The target was a bacterial ATP-grasp domain-containing protein.

Target sequence: MAEQYIAGREIYVSVIGNQRLQTYTPWELVIEKLPEGAPNIATSKLKWDPAYQEKVGVVTKAADLDKEMREKLKRLSKRIYRTLFLSGYARLDYRVTDDGQIYLLEANPNSQIARDEDFADSAKHSGLDYESLLQKIITLGLSYRGGA

Starting minibinder sequence: GERILEKENFTLVRDSDGDYVLIARLRSKNKSKEKPVAVMFSEDKLDSSLEIFKQRYPEYGLDEEFKEFEKAAREFAKQ

A model of the two together, with the target as the first chain:
């Protein structure tokens, strides 16, 4: 990613379904221990270097968003999911700017679904326990080719 | 209601709240990669969002199809 990086918050939205879609609580990547003056240009280290992630305190958690932005992300995520012909489940990664623009960074149709990872945590925050999430994913996989 | 402008590789939606969503499937020139991209923006940001979109993905070819889409998108936004 060259000089076209857009500053903002990194937000994840988990989407599940084949035709009838549901989204879970938006999740956010947060840097809690970034030293003052540390260059923000280490973004790839931030994503791919576990030692650096621990040094600067990278965590993911429920995004603190107002109702308008939560609803925008929900509708946008369902629209993108359908337009890209995704099925089963996916995680959509966004950059949300200070002036409210929303950029899709990545669509992840094989996102990590292990217990206590971001997808499962966002589902739990939305009221769906892990076992129910797994059963739903299995059912969606079995019914994909049949449709309806 | 919601209004939609669709072309082969580009979709522009004006949602019921008055926001615009541009969604595209960009294909690299060697066809080895396809990248889904999207931007959501307010109506007054159409021109700037189209320009940012062109500049953000220089490794993906944007050509006569996108120019035709830009013209159609501006006409769509006037309705």
């Amino acid at each position: 990613m060259a000089e076209q990086y857009i500053a903002g918050r990194e937000i994840y939205v988990s989407v599940i379904g084949n035709q009838r879609l549901q989204t879970y609580t938006p999740w956010e990547l947060v840097i809690e221990k970034l030293p003052e003056g540390a260059p923000n240009i280490a973004t790839s280290k931030l994503k791919w270097d576990p030692a650096y992630q621990e040094k600067v305190g990278v965590v993911t958690k429920a995004a603190d968003l107002d109702k308008e932005m939560r609803e925008k992300l929900k509708r946008l995520s369902k629209r993108i999911y359908r337009t890209l012909f995704l099925s089963g489940y996916a995680r959509l990664d966004y950059r949300v700017t200070d002036d409210g623009q929303i950029y899709l960074l990545e669509a992840n149709p094989n996102s990590q679904i292990a217990r206590d990872e971001d997808f499962a945590d966002s589902a739990k925050h939305s009221g769906l326990d892990y076992e129910s999430l797994l059963q739903k994913i299995i059912t969606l996989g079995l019914s994909y080719r049949g449709g309806a | 209601g919601e209004r939609i402008l669709e072309k082969e590789n580009f979709t522009l939606v004006r949602d019921s709240d008055g926001d615009y969503v541009l969604i595209a499937r960009l294909r690299s020139k060697n066809k080895s990669k396809e990248k889904p991209v999207a931007v959501m923006f307010s109506e007054d940001k159409l021109d700037s969002s189209l320009e940012i979109f062109k500049q953000r993905y220089p490794e993906y070819g944007l050509d006569e199809e996108f120019k035709e889409f830009e013209k159609a998108a501006r006409e769509f936004a006037k309705q």

All structures and binding effects described here were computed rather than measured, and experiments might show otherwise.

The first candidate carried arginine in place of binder Val13, phenylalanine in place of Tyr57 and lysine in place of Pro58. For predicted binding, these substitutions were inconsequential, and the starting design remained the current lead. Strand residue 13 still packed against target Arg79 but brought a like charge close to it, a cost possibly offset by a new salt bridge from binder Asp15 to that arginine. Loop positions 57 and 58 made no steady contact.

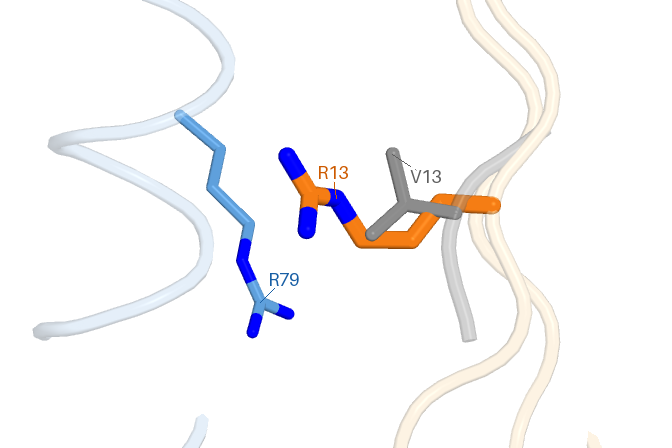
Arginine in place of binder Val13 beside target Arg79, with the old side chain gray, the new one orange and target residues blue. Dashes in these pictures mark polar contacts in a single prediction; a bond that most other predictions lack is treated as absent in the text.

With isoleucine in place of Val39, phenylalanine in place of Gln55 and methionine in place of Arg56, the binding outlook was strongly negative. Binder Val39, on the fourth strand, had packed against target Tyr103, while the other two, in the first helix, had only grazed the target. No reliable complex was obtained, so the cause remained unclear.

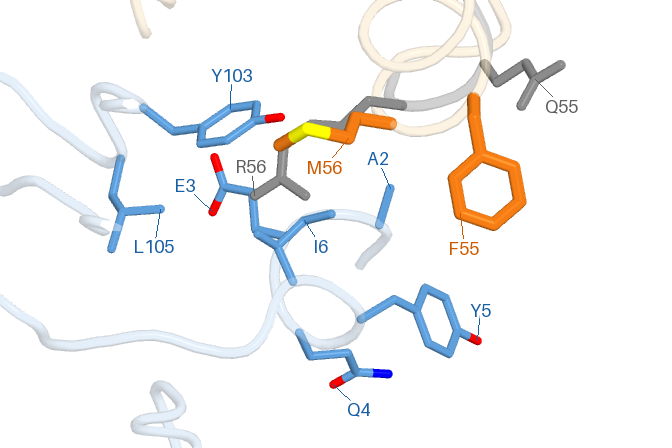
Methionine in place of binder Arg56 and phenylalanine in place of Gln55, near target Gln4, Tyr5, Ile6 and Leu105.

The effect of tyrosine in place of Phe10, glutamate in place of Asn30 and asparagine in place of Arg56 on predicted binding was detrimental. Binder positions 10 and 30 had no steady contact before or after. Asn56 packed against target Ile6 and binder Asp15 paired with target Arg75, but binder Arg25 lost its packing on target Leu84. These mixed changes did not clearly explain the decline.

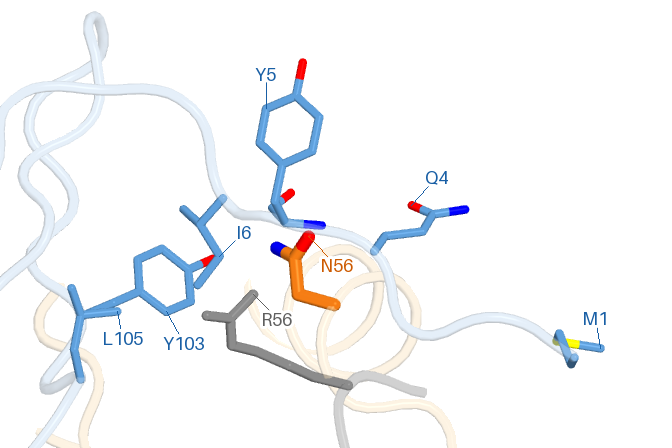
Asparagine in place of binder Arg56, near target Tyr5, Ile6 and Leu105.

Tyrosine in place of Asp17, asparagine in place of Gln55 and glutamate in place of Lys67 were together beneficial for predicted binding, and this candidate became the current lead. Binder loop residue 17 exchanged a salt bridge with target Arg75 for packing against it, as suits an aromatic ring beside arginine's flat, charged end. Binder Asp15 and Asp19 took over the charge pairing with Arg75, and binder Val21 gained packing on target Arg79. Position 55 still only brushed target Gln4, and position 67 made no steady contact. The rearrangement around Arg75 was thus the likeliest source of the gain, although it was not tested alone.

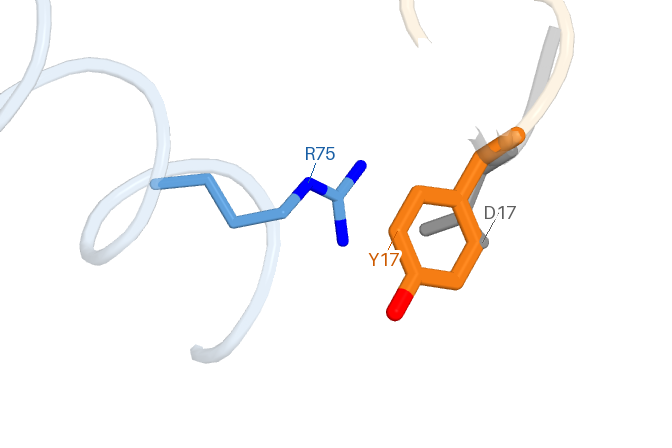
Tyrosine in place of binder Asp17, beside target Arg75.

For isoleucine in place of Glu2, tyrosine in place of Arg25 and glutamine in place of Arg56, the predicted outlook was much poorer than for the current lead. In that lead, binder Arg56 formed a salt bridge with target Glu3, hydrogen-bonded to the backbone of target Gln4 and packed against Gln4 and Ile6. Neutral glutamine kept only the Ile6 packing. Binder Ile2 lost the salt bridge to target Arg79, and Tyr25 traded a hydrogen bond to the backbone of target Thr83 for packing on Leu84. The new packing apparently did not compensate for the lost polar contacts.

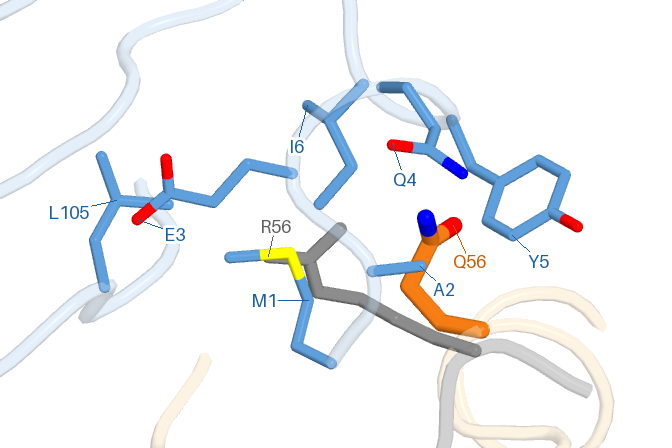
Glutamine in place of binder Arg56, near target Glu3, Gln4 and Ile6.

The effect of asparagine in place of Asp15, tyrosine in place of Asp19 and valine in place of Arg56 on modelled binding was severely detrimental. The binder could not be placed with confidence. The substitutions removed charges that had paired with target Arg75 and Glu3, a plausible but unconfirmed explanation.

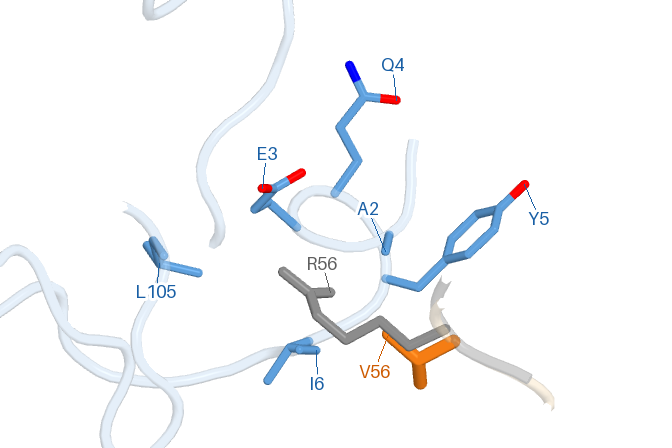
Valine in place of binder Arg56, near target Glu3, Gln4 and Ile6.

Serine in place of Glu2, phenylalanine in place of Ile52 and histidine in place of Glu59 proved harmful to predicted binding. Binder Ser2 reduced the salt bridge with target Arg79 to a hydrogen bond, and His59 lost a marginal contact with target Met1. Phe52, in the first helix, kept its packing on target Tyr103 and added Ile6. Losses elsewhere, including binder Val21 against target Arg79 and the backbone pairing of binder Arg56 with target Gln4, may have outweighed that addition.

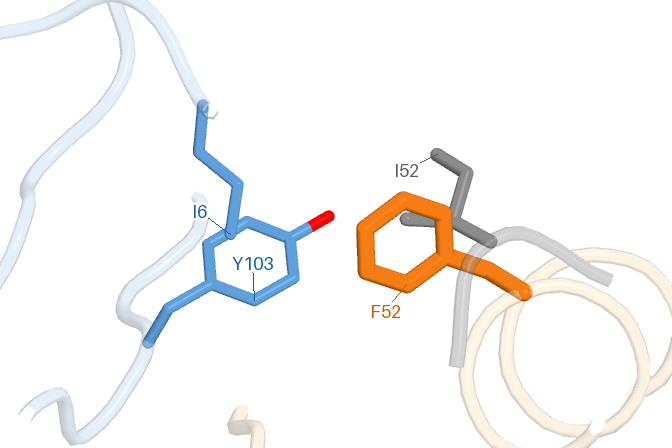
Phenylalanine in place of binder Ile52, beside target Ile6 and Tyr103.

The next candidate had proline in place of Glu2, glutamate in place of Asp19 and asparagine in place of Arg56, and its binding outlook was likely negative. Binder Pro2 scarcely reached target Arg79, while the longer Glu19 paired with target Lys72 instead of Arg75. Asn56 gave up the arginine's contacts and merely brushed target Ala2. Weaker charge pairing again offered a possible explanation, along with lost packing between binder Ile52 and target Tyr103.

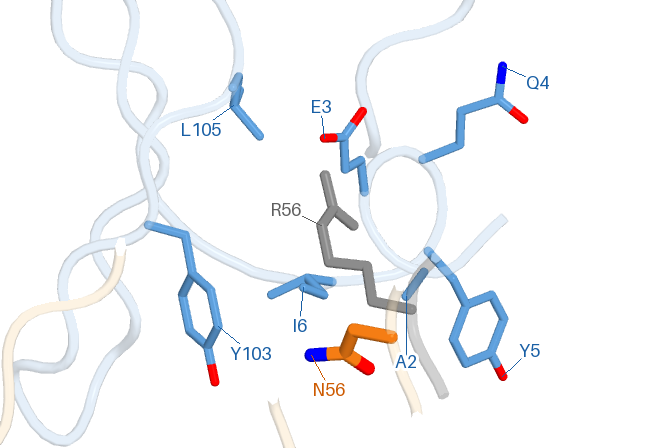
Asparagine in place of binder Arg56, near target Ala2, Glu3, Gln4 and Ile6.

The predicted effect of isoleucine in place of Glu2, leucine in place of Lys35 and tyrosine in place of Arg56 was highly detrimental. Binder Lys35, on the fourth strand, and Arg56 had each formed a salt bridge with target Glu3. Leu35 only grazed target Leu105, Tyr56 packed against target Tyr5 and Ile6, and Ile2 could not pair with target Arg79. The result suggested that these charged target residues were better served by opposite charges than by nonpolar contact.

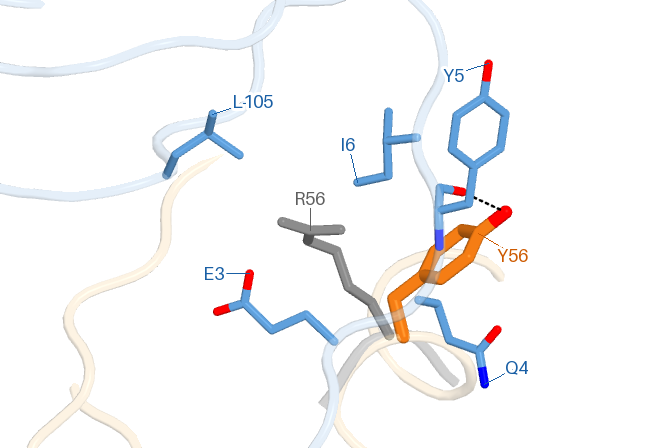
Tyrosine in place of binder Arg56, near target Glu3, Tyr5 and Ile6.

For computed binding, valine in place of Ile4, threonine in place of Glu6 and valine in place of Ala77 were inconsequential, and the current lead was retained. These positions, in the binder's first strand and second helix, made no steady target contact in either form, which probably explained their tolerance.

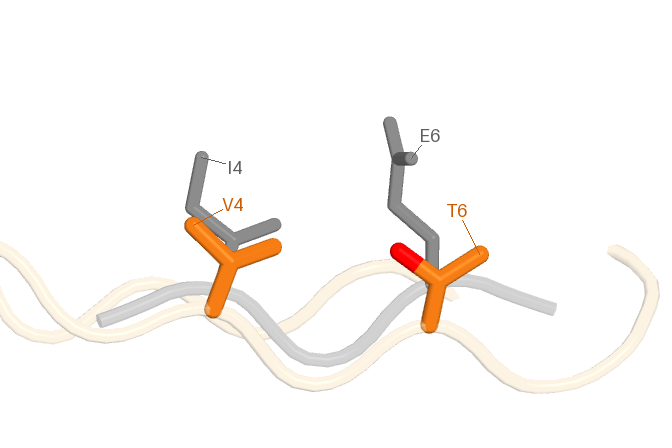
Valine in place of binder Ile4 and threonine in place of Glu6, with no target residue near enough to be drawn.

Proline in place of Asp15, tryptophan in place of Phe41 and phenylalanine in place of Glu59 gave a sharply negative binding outlook. No dependable binding position emerged. Proline removed the binder's Asp15 charge opposite target Arg75 and, lacking a backbone NH, may have disrupted the second strand. Tryptophan may also have been too bulky where binder Phe41 had packed against target Gln101.

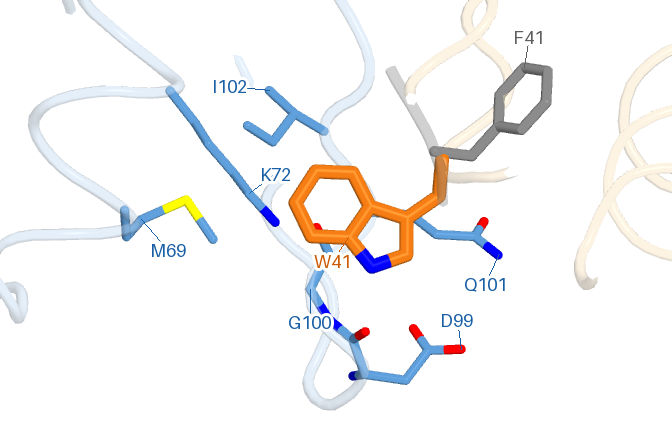
Tryptophan in place of binder Phe41, overlaid on the current lead's pose near target Lys72, Gln101 and Ile102.

The effect of alanine in place of Asp19, methionine in place of Val37 and lysine in place of Ile52 on expected binding was detrimental. Binder Ala19 lost the salt bridge to target Arg75, and Met37, like the valine, barely met target Leu104. Lys52 only skimmed target Tyr103, where isoleucine had packed, suggesting that a flexible, charged side chain suited this nonpolar patch poorly.

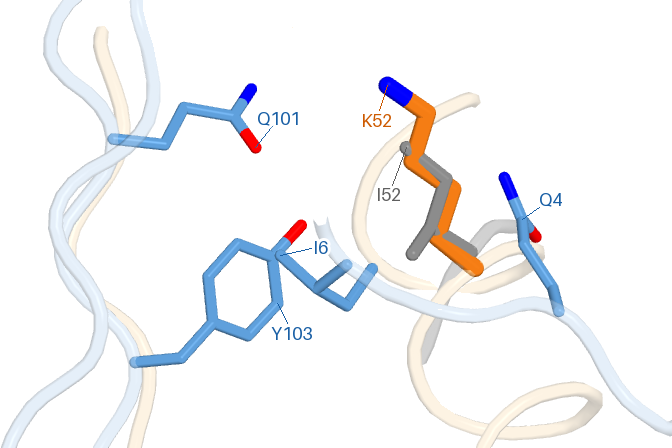
Lysine in place of binder Ile52, near target Ile6, Gln101 and Tyr103.

Valine in place of Ile23, serine in place of Ala38 and phenylalanine in place of Tyr57 were very harmful to predicted binding. Binder Ile23, on the third strand, had packed against target Arg79, Ile80 and Thr83, but the shorter valine reached only Thr83. Polar Ser38 kept its backbone hydrogen bond and packing with target Leu104 but lost Ile80. Thinner coverage of this target helix was a likely cause, although binder Phe57 also lost contact with target Glu3, and binder Arg56 loosened its hold on target Gln4.

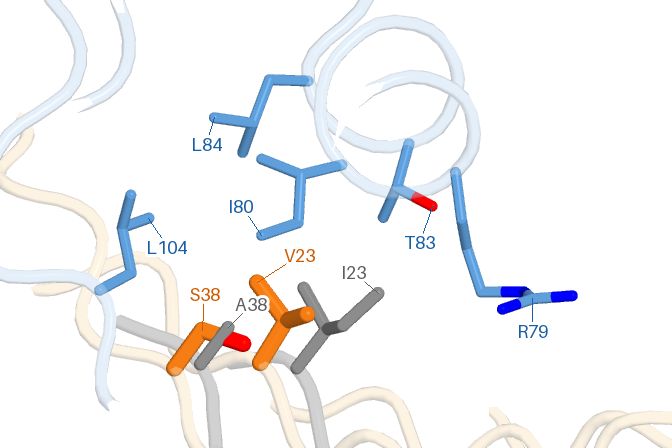
Serine in place of binder Ala38 and valine in place of Ile23, near target Arg79, Ile80, Thr83 and Leu104.

With glutamate in place of Ser42, arginine in place of Ser48 and tyrosine in place of Ile52, the binding outlook was likely positive, and this candidate became the current lead. Neither binder serine had made steady contact. Glu42, in a loop, formed a salt bridge with target Lys72 despite the nearby negative charge of target Glu68, and Arg48, in the first helix, paired with target Asp99. Tyr52 covered target Ile6 as well as Tyr103. Together these additions appeared to outweigh the loss of binder Ile23's packing on target Ile80 and Arg56's hydrogen bonds to target Gln4. Phenylalanine had made similar contacts at position 52 in an unsuccessful candidate, so the ring alone could not be credited.

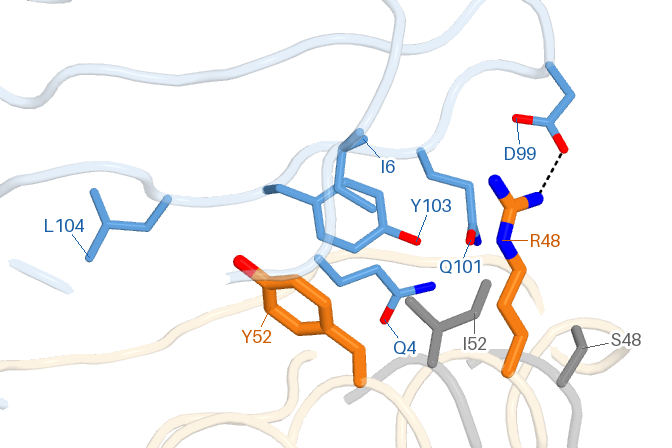
Tyrosine in place of binder Ile52 and arginine in place of Ser48, near target Ile6, Asp99 and Tyr103.

The effect of proline in place of Val13, tyrosine in place of Phe41 and isoleucine in place of Lys45 on predicted binding was strongly detrimental. The modelled complex was too uncertain to interpret. Binder Val13 had packed against target Arg79, while Phe41 had brushed target Gln101 and Lys45 had packed against it. Proline may again have disturbed the binder's second strand.

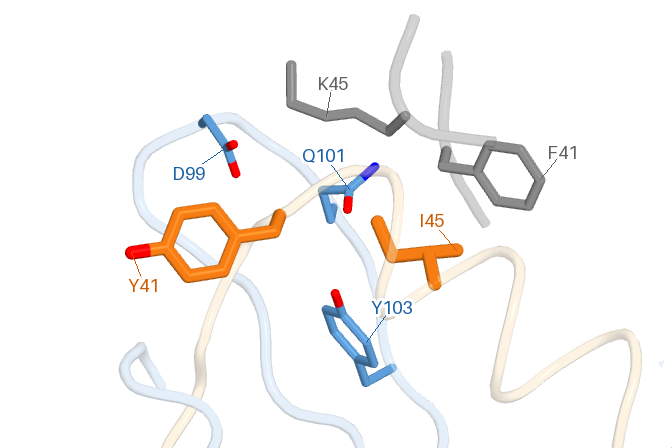
Isoleucine in place of binder Lys45 and tyrosine in place of Phe41, overlaid on the current lead's pose near target Asp99, Gln101 and Tyr103.

Asparagine in place of Asp15, serine in place of Glu42 and tryptophan in place of Tyr52 were markedly harmful to modelled binding. Binder Trp52 retained packing on target Ile6 and Tyr103 and added a hydrogen bond to Gln4. However, Asn15 and Ser42 lost the salt bridges to target Arg75 and Lys72, respectively, and binder Asp19 also disengaged from Arg75. The reduced charge pairing along this target helix was the more evident explanation.

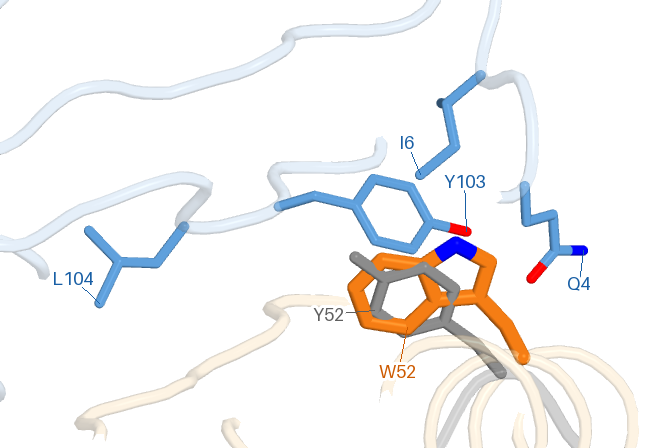
Tryptophan in place of binder Tyr52, near target Gln4, Ile6 and Tyr103.

The best design overall carried Tyr17, Glu42, Arg48, Tyr52, Asn55 and Glu67. It was predicted to bind far better than the starting design, with a confidently modelled interface.

Final sequence: GERILEKENFTLVRDSYGDYVLIARLRSKNKSKEKPVAVMFEEDKLDRSLEYFKNRYPEYGLDEEFEEFEKAAREFAKQ

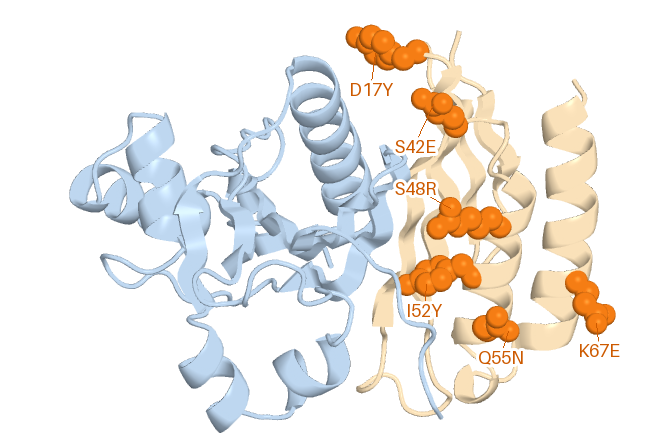
The final complex, with the target pale blue, the binder pale orange and side chains differing from the start shown as orange spheres.

Although no substitution was tested alone, the predictions favored a strand pairing with nonpolar packing, surrounded by complementary charges. Binder Ala38 and Met40 made backbone hydrogen bonds to target Leu104 and Ile102. Nonpolar side chains at binder positions 21, 23, 36, 38 and 40 covered target Leu76, Ile80, Thr83 and Leu84. Binder Val39 and the aromatic Tyr52 met target Tyr103, with Tyr52 also reaching Ile6.

The target's basic helix favored acidic binder residues: Glu2 for Arg79, Asp15 and Asp19 for Arg75, and Asp19 and Glu42 for Lys72, with Tyr17 packed against Arg75. The target's acidic loop residues favored basic partners: Lys35 and Arg56 for Glu3, and Arg48 for Asp99. Every candidate that replaced Glu2, Asp15, Asp19 or Arg56 fared worse. The predictions argued against neutralizing these charges, placing proline in the second strand, shortening Ile23 alongside a polar residue at position 38, or putting lysine at position 52.